A nanobody against an antibiotic biosynthesis monooxygenase, one mutant at a time

Arg69 is the residue to notice on this target, an antibiotic biosynthesis monooxygenase from the Terrabacteria group. It sits on a helix with Arg62, and these two positive charges lie among acidic residues: Glu58 and Glu59 on the helices, Glu81 and Glu82 further along the chain. Beside them is a greasy patch that includes Phe25, Phe61 and Val65, and next to that runs a strand, Glu82 to Trp88, whose backbone can pair with a partner.

Target sequence: MFVHMSIHHPKPGKSEDLIASMHRFGSALEGAAGLREVHTLKDSRTGKLIGLAIWESEEAFRAGVSAARSAVENDPLEDWEEASEGFWLSKV

The binder is a nanobody of 122 residues, numbered here sequentially along the chain rather than by an antibody scheme.

Starting nanobody: QVQLQESGGGLVQAGGSLRLSCAASGSTYPIYEMGWYRQAPGKEREFVATILDSRRAYYADSVKGRFTISRDNAKNTVYLQMNSLKPEDTAVYYCAVELRRPRFKGLGRLYWGQGTQVTVSS

Co-folded model of the target and the binder:
Amino acid sequence: MFVHMSIHHPKPGKSEDLIASMHRFGSALEGAAGLREVHTLKDSRTGKLIGLAIWESEEAFRAGVSAARSAVENDPLEDWEEASEGFWLSKV
Amino acid sequence: QVQLQESGGGLVQAGGSLRLSCAASGSTYPIYEMGWYRQAPGKEREFVATILDSRRAYYADSVKGRFTISRDNAKNTVYLQMNSLKPEDTAVYYCAVELRRPRFKGLGRLYWGQGTQVTVSS
Repeated sequence: MFVHMSIHHPKPGKSEDLIASMHRFGSALEGAAGLREVHTLKDSRTGKLIGLAIWESEEAFRAGVSAARSAVENDPLEDWEEASEGFWLSKV
Repeated sequence: QVQLQESGGGLVQAGGSLRLSCAASGSTYPIYEMGWYRQAPGKEREFVATILDSRRAYYADSVKGRFTISRDNAKNTVYLQMNSLKPEDTAVYYCAVELRRPRFKGLGRLYWGQGTQVTVSS
């Protein structure tokens, strides 16, 4: 099991634009070989947005993610978020 | 804006070898990920191989054991050594890179090259 997690720090008034971008990313992942789950989540305490994708393996993630990157490649993310973080996680 | 220049494509007989190169220039940020994708006529673009700035590499199952990806960080250049080539490897090969930008440390945008044709004949 491999998990890709992202944390996004939206700019004031831009959460909805950022959520829409994250949904386009997640929709483009659907049907990828080895994808198990994809979710867009909100931290109710801080307003941070979290993308979560669960894969059979890191190789499946690397092979499948390019379509989703293409789906949002023209989104002006620097206008919508102050920062982002990524986590490439294996089960322990 | 980063610019990518692929080279090394061409016509080769089955069982032969080719080495692709892709030089990145004009980037104001370090290059985190460099990789190769390919598109055959009538098919979708597919992942071939990628290599991180740590030099950890990942390969599509169809090319494991035959292709080797490497990078030269001083030259911002990625290479794909393609051995034991087969007719099904015939495609346009695209270089792609991801930049490591301040404060944006998640999965980033890919910048794409123009592509180089690889043709494997029997």

In the starting model, Glu33 in CDR1 and Glu98 in CDR3 form salt bridges with target Arg69, and Glu33 also reaches Arg62. Leu107 in CDR3 fills the greasy patch, while Arg103 and Lys105 pair with the target strand through their backbones. Structures and effects alike are a prediction model's reasonable guesses; nothing here has been measured. Each mutant is compared with the reference, the best design so far, which at first is the starting nanobody.

The first mutant, p.Ala57Thr in CDR2, has a neutral predicted effect, and the reference stays as it is. Ala57 has no steady contact with the target, and neither does Thr57. The added hydroxyl and methyl groups probably have nothing on the target to act on.

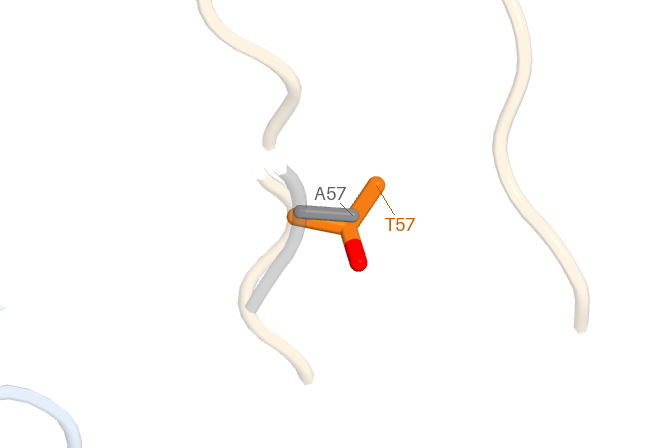
Close-up of p.Ala57Thr, with the old side chain in gray and the new one in orange; no target residue is close enough to be drawn in blue. Dashes in these pictures mark polar contacts in a single prediction; a bond that most other predictions lack is treated as absent in the text.

Next comes p.Leu107Asp in CDR3, and the predicted loss is large, so the reference is kept. Leu107 packs against target His4, Phe25, Phe61 and Arg69. For Asp107 the model finds no placement it trusts. A likely reason is that a charged side chain is poorly suited to a pocket lined by two phenylalanines, even with Arg69 nearby.

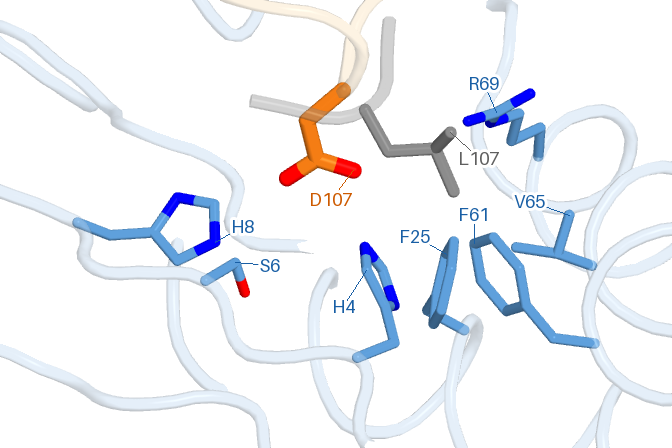
Close-up of p.Leu107Asp with target residues His4, Phe25, Phe61, Val65 and Arg69.

The triple mutant p.Glu33Trp/p.Arg103Trp/p.Gly106Leu is expected to reduce affinity greatly, and it is set aside. In the reference, Glu33 holds Arg62 and Arg69, the Arg103 side chain hydrogen-bonds to the backbone of Glu82, and Gly106 only grazes the strand. None of the three new residues is placed with confidence. Losing the negative charge opposite two arginines may contribute, but the mutations cannot be separated.

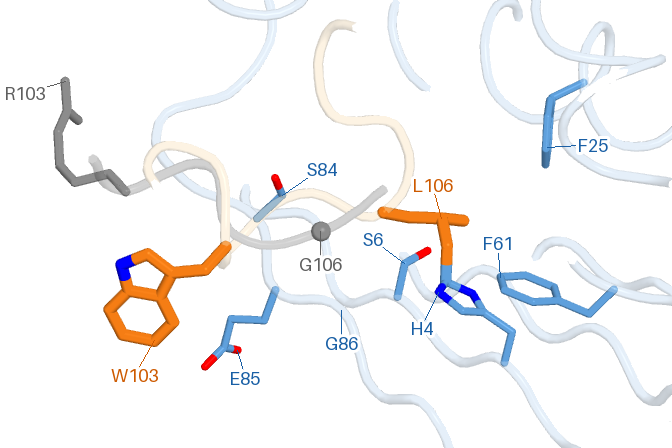
Close-up of p.Gly106Leu and p.Arg103Trp with target residues Phe25, Phe61, Ser84, Glu85 and Gly86.

With p.Gly106Ala in CDR3, the modelled interaction gets stronger, and this mutant becomes the new reference. Gly106 makes only glancing contact with Ser84, Glu85, Gly86 and Trp88. Ala106 forms a backbone hydrogen bond to target Ser84, and neighbouring Lys105 gains one too. Leu107 trades its contact with Phe61 for one with Val65. Alanine is less flexible than glycine, which may help hold the loop against the strand.

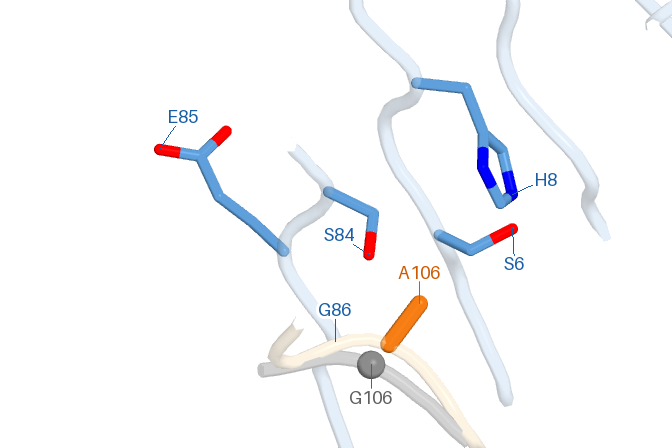
Close-up of p.Gly106Ala with target residues Ser6, His8, Ser84, Glu85 and Gly86.

The mutant p.Leu52Pro/p.Ala106Gly/p.Gly108Gln undoes the last change and adds two others; its predicted effect is strongly negative, and the reference stands. Pro52 in CDR2 loses most of Leu52's packing on Arg62, and Gly106 drops its bond to Ser84. Gln108 keeps the backbone hydrogen bond to Arg69. Elsewhere, Arg56 loses a salt bridge with Glu58, while Glu33 gains one with Arg62. The loss looks larger than the return to glycine alone would cause, so Pro52, Gln108 or the combination probably adds to it.

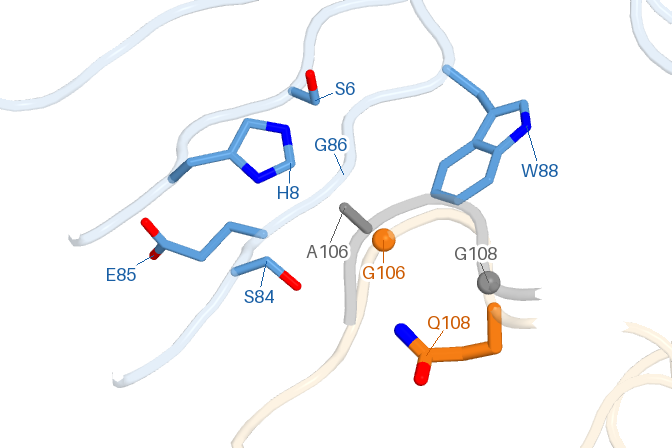
Close-up of p.Ala106Gly and p.Gly108Gln with target residues His8, Ser84, Glu85, Gly86 and Trp88.

A large predicted loss also follows p.Leu52Lys/p.Arg103Asn/p.Lys105His, which is not carried forward. Here Leu52 packs on Arg62, Arg103 bonds to the backbones of Glu82 and Ser84, and Lys105 pairs with Ser84 and Gly86. All three replacements lack a confident position. Lys52 would put a positive charge beside Arg62, a plausible source of repulsion, though its share of the loss is unknown.

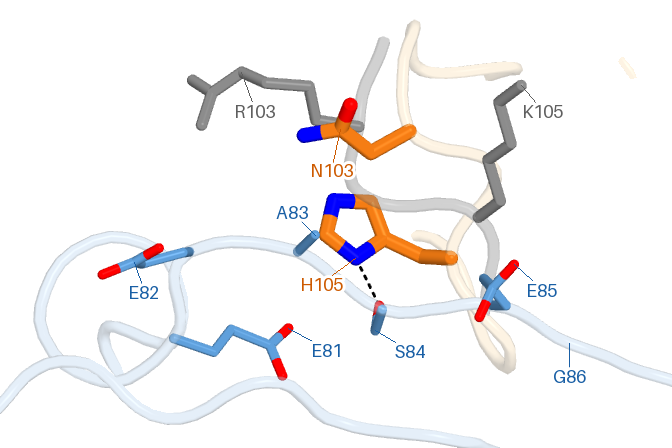
Close-up of p.Lys105His and p.Arg103Asn with target residues Glu82, Ala83, Ser84 and Gly86.

The single mutation p.Tyr58Pro, in CDR2, is predicted to weaken binding badly, and the reference is unchanged. Tyr58 hydrogen-bonds to target Glu58 and packs on Glu58 and Arg62; Pro58 keeps only the packing on Glu58. Contacts from Tyr37, Leu52 and Leu107 disappear as well. New ones, including a Glu33 salt bridge with Arg62 and an Asp61 backbone bond to Glu59, do not make up for this. Proline's small, non-aromatic ring probably covers too little of the surface.

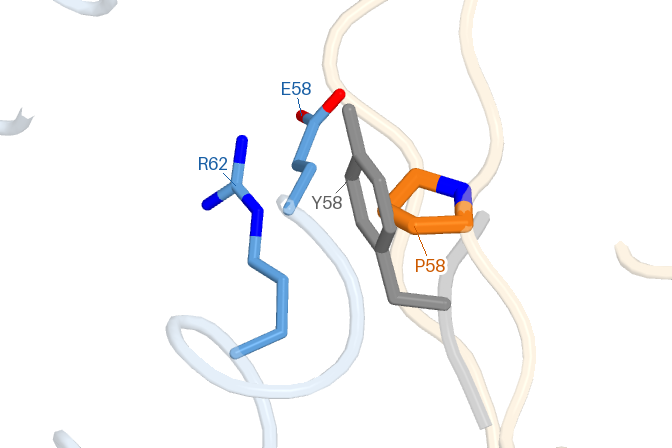
Close-up of p.Tyr58Pro with target residues Glu58 and Arg62.

The mutant p.Pro30Ser/p.Arg55Gly/p.Tyr58Phe brings a predicted gain and becomes the reference. Positions 30 and 55 have no steady target contact before or after. Phe58 gives up Tyr58's hydrogen bond to Glu58 but packs on Glu58, Glu59 and Arg62. The aromatic ring, then, seems to matter more here than the hydroxyl. Removing Arg55's charge could also play a part, and the three are never tested apart.

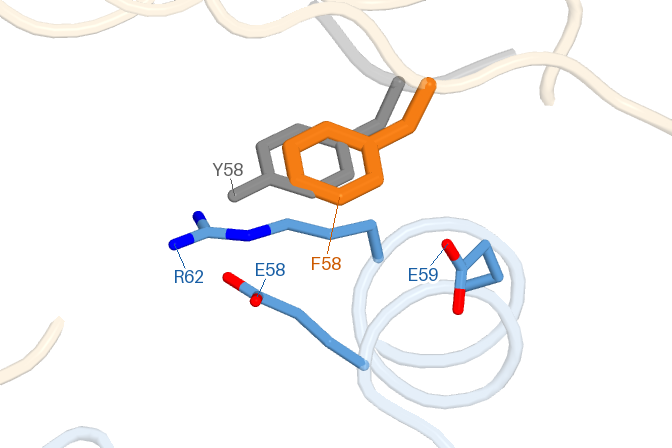
Close-up of p.Tyr58Phe with target residues Glu58, Glu59 and Arg62.

For p.Arg103Leu in CDR3, the modelled interaction gets weaker, and the mutant is dropped. Arg103 has two links to the strand: its side chain bonds to the backbone of Glu82, and its own backbone pairs with Ser84. Leu103 retains only the second. A greasy side chain cannot replace the lost hydrogen bond, which probably explains the result.

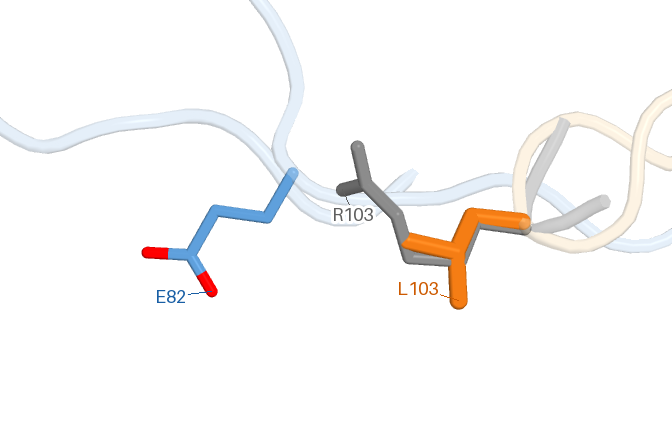
Close-up of p.Arg103Leu with target residue Glu82.

At the neighbouring position, p.Phe104Gln is expected to leave affinity about where it was, so the reference does not move. Phe104 packs on Glu78, Glu81, Glu82 and Ala83. Gln104 touches only Glu78 and Glu81 but adds a hydrogen bond to Glu81. Arg103 meanwhile loses its bond to the Glu82 backbone. The new polar contact may offset what is lost.

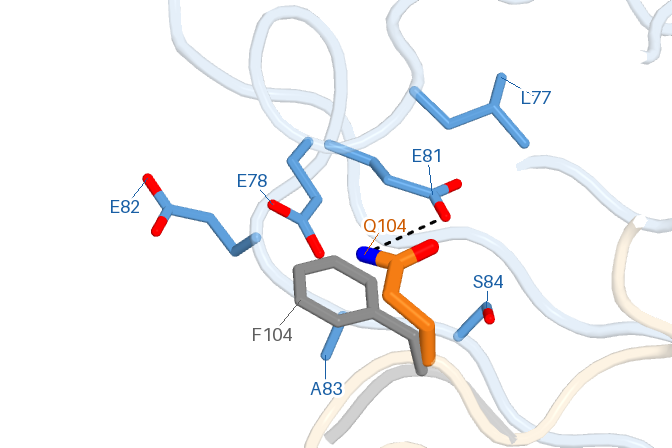
Close-up of p.Phe104Gln with target residues Glu78, Glu81, Glu82 and Ala83.

Back at position 103, p.Arg103Tyr gives a predicted loss, and the reference remains. As with leucine, the backbone pairing with Ser84 survives while the side-chain bond to the Glu82 backbone goes. Tyrosine can form hydrogen bonds, but in this model it makes none to the target, so polarity alone does not seem to be enough.

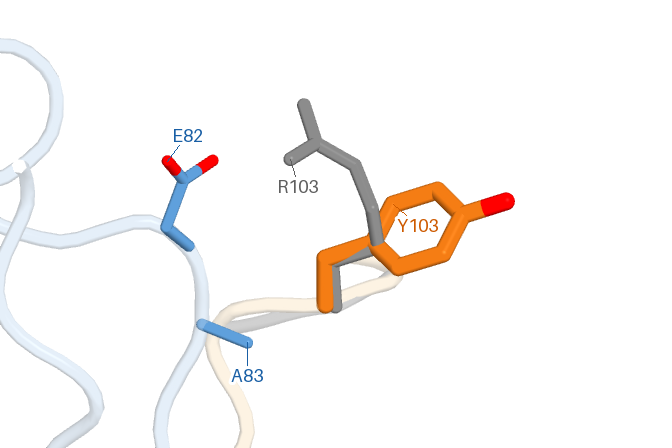
Close-up of p.Arg103Tyr with target residues Glu82 and Ala83.

The predicted effect of p.Thr50Phe/p.Arg109Ser/p.Leu110Phe is severely negative, and the reference holds. Thr50 in CDR2 packs on Arg62, Leu110 in CDR3 packs on Arg69, and Arg109 lies only loosely against Arg69 and Glu73. The model has no confidence in where any of the new side chains goes. Two bulkier aromatic residues may crowd the site, but no single mutation can be blamed.

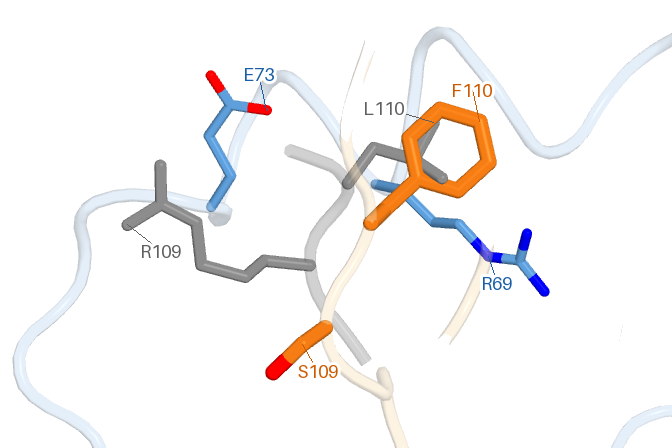
Close-up of p.Leu110Phe and p.Arg109Ser with target residues Arg69 and Glu73.

At position 106, p.Ala106Gln is expected to reduce affinity sharply and is not kept. Gln106 packs on His8 and Ser84, but the backbone hydrogen bond from Ala106 to Ser84 is gone. So are the Lys105 backbone bond to Ser84 and the Arg103 bond to the Glu82 backbone. The longer side chain probably does not fit without disturbing the loop's pairing with the strand.

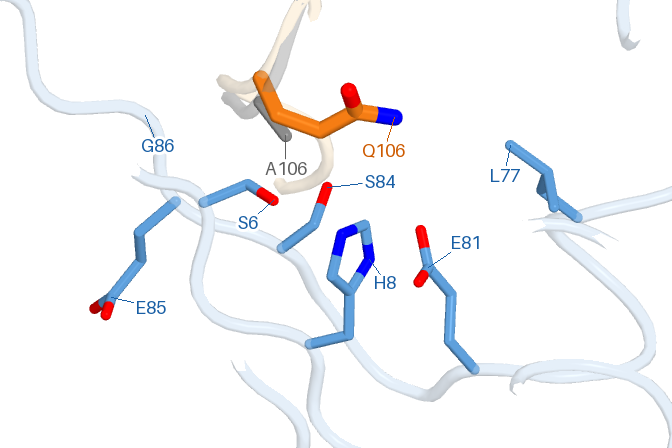
Close-up of p.Ala106Gln with target residues His8, Ser84, Glu85 and Gly86.

The mutant p.Phe58Met/p.Leu107Val/p.Gly108Asp carries a large predicted loss, leaving the reference in place. Phe58 packs on Glu58, Glu59 and Arg62; Leu107 on His4, Phe25, Val65 and Arg69; Gly108 bonds to Arg69 through its backbone. The model cannot settle any of the three replacements. Valine, being shorter than leucine, may fill the greasy patch less well, but the contributions stay entangled.

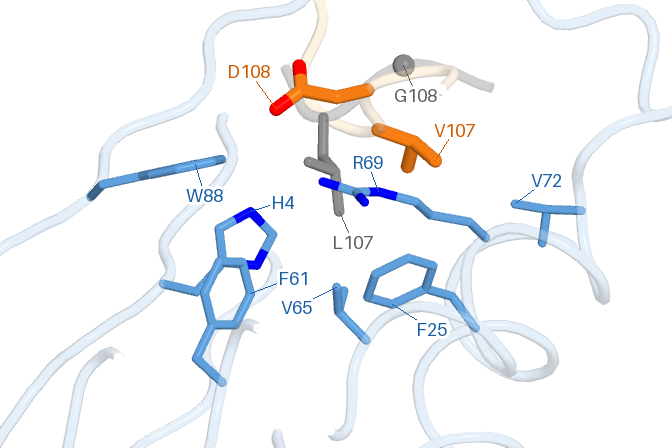
Close-up of p.Leu107Val and p.Gly108Asp with target residues His4, Phe25, Val65, Arg69 and Trp88.

With p.Glu98Ser in CDR3 there is a predicted gain, and this mutant takes over as the reference. On its face this is surprising: Glu98 makes a salt bridge with Arg69, and Ser98 hardly reaches it. Leu107 also loses contact with Phe25, while Tyr32 gains a hydrogen bond to Arg62. Glu33 still pairs with Arg69, so the second acid may be dispensable, but the contacts do not fully explain the improvement.

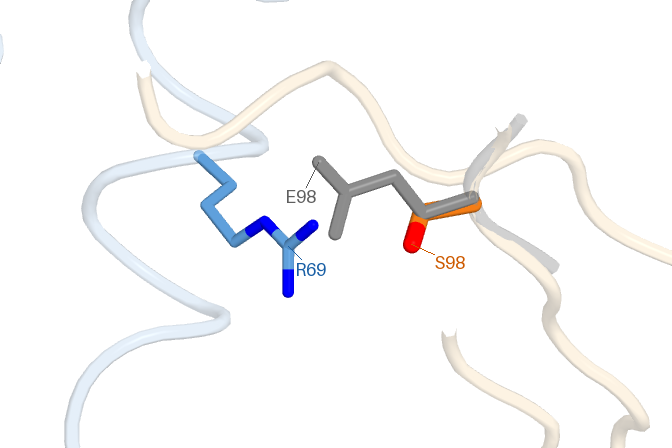
Close-up of p.Glu98Ser with target residue Arg69.

The mutant p.Phe104Tyr/p.Leu107Phe/p.Gly108Asp suffers a large predicted loss, and the reference is retained. Tyr104 leaves Glu78, Glu81, Glu82 and Ala83 for a loose position near Ser84 to Trp88. Phe107 moves onto His8, Phe25 and Leu77. Asp108 does gain a salt bridge with Arg69 and packs on Trp88, yet Arg103 and Lys105 lose backbone pairing with the strand. That disruption probably outweighs the new charge pair, although the mutations cannot be judged singly.

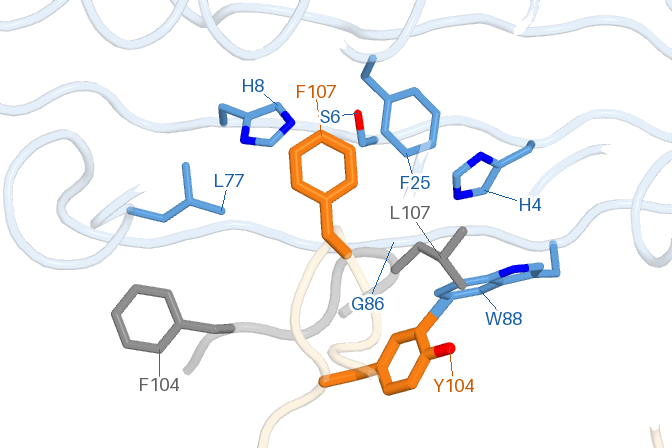
Close-up of p.Leu107Phe and p.Phe104Tyr with target residues His4, His8, Phe25, Leu77 and Trp88.

The overall best design is therefore the p.Glu98Ser mutant, which also carries p.Pro30Ser, p.Arg55Gly, p.Tyr58Phe and p.Gly106Ala. Its predicted gain over the starting nanobody is large, and the model is confident of its interface.

Final nanobody: QVQLQESGGGLVQAGGSLRLSCAASGSTYSIYEMGWYRQAPGKEREFVATILDSGRAFYADSVKGRFTISRDNAKNTVYLQMNSLKPEDTAVYYCAVSLRRPRFKALGRLYWGQGTQVTVSS

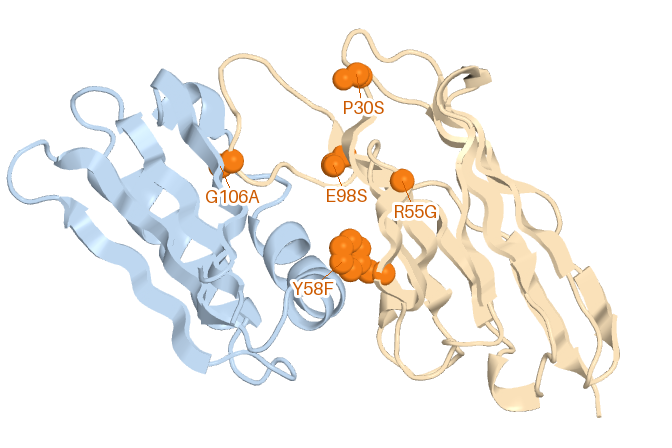
The whole final complex, target in pale blue and nanobody in pale orange, with the side chains that differ from the start shown as orange spheres.

What the predictions favor for this target is a CDR3 that pairs with the Ser84 to Gly86 strand and places a leucine in the greasy patch. At 107, leucine is the residue to keep: aspartate alone is heavily penalised, and valine and phenylalanine appear only in losing combinations. At 106, small is best, with alanine ahead of glycine and glutamine far behind. Position 103 wants arginine, whose side chain reaches the Glu82 backbone; leucine and tyrosine each cost affinity in the model. Position 104 is more forgiving, since phenylalanine and glutamine score alike. Glycine at 108 looks worth keeping, though its replacements were only tried alongside other changes.

Around the two arginines, position 58 favors a flat aromatic ring and rejects proline, with phenylalanine's advantage over tyrosine less certain because it arrived with two other mutations. Glu33 supplies the negative charge for Arg62 and Arg69, and its one replacement, tryptophan, came in a losing trio. A second acid at 98 is not needed, and serine is predicted to do better. Leucine at 52 also seems sound, again judged only from combinations. The main things to avoid are charge in the greasy patch, bulk at 106, and any change that pulls CDR3 off the strand.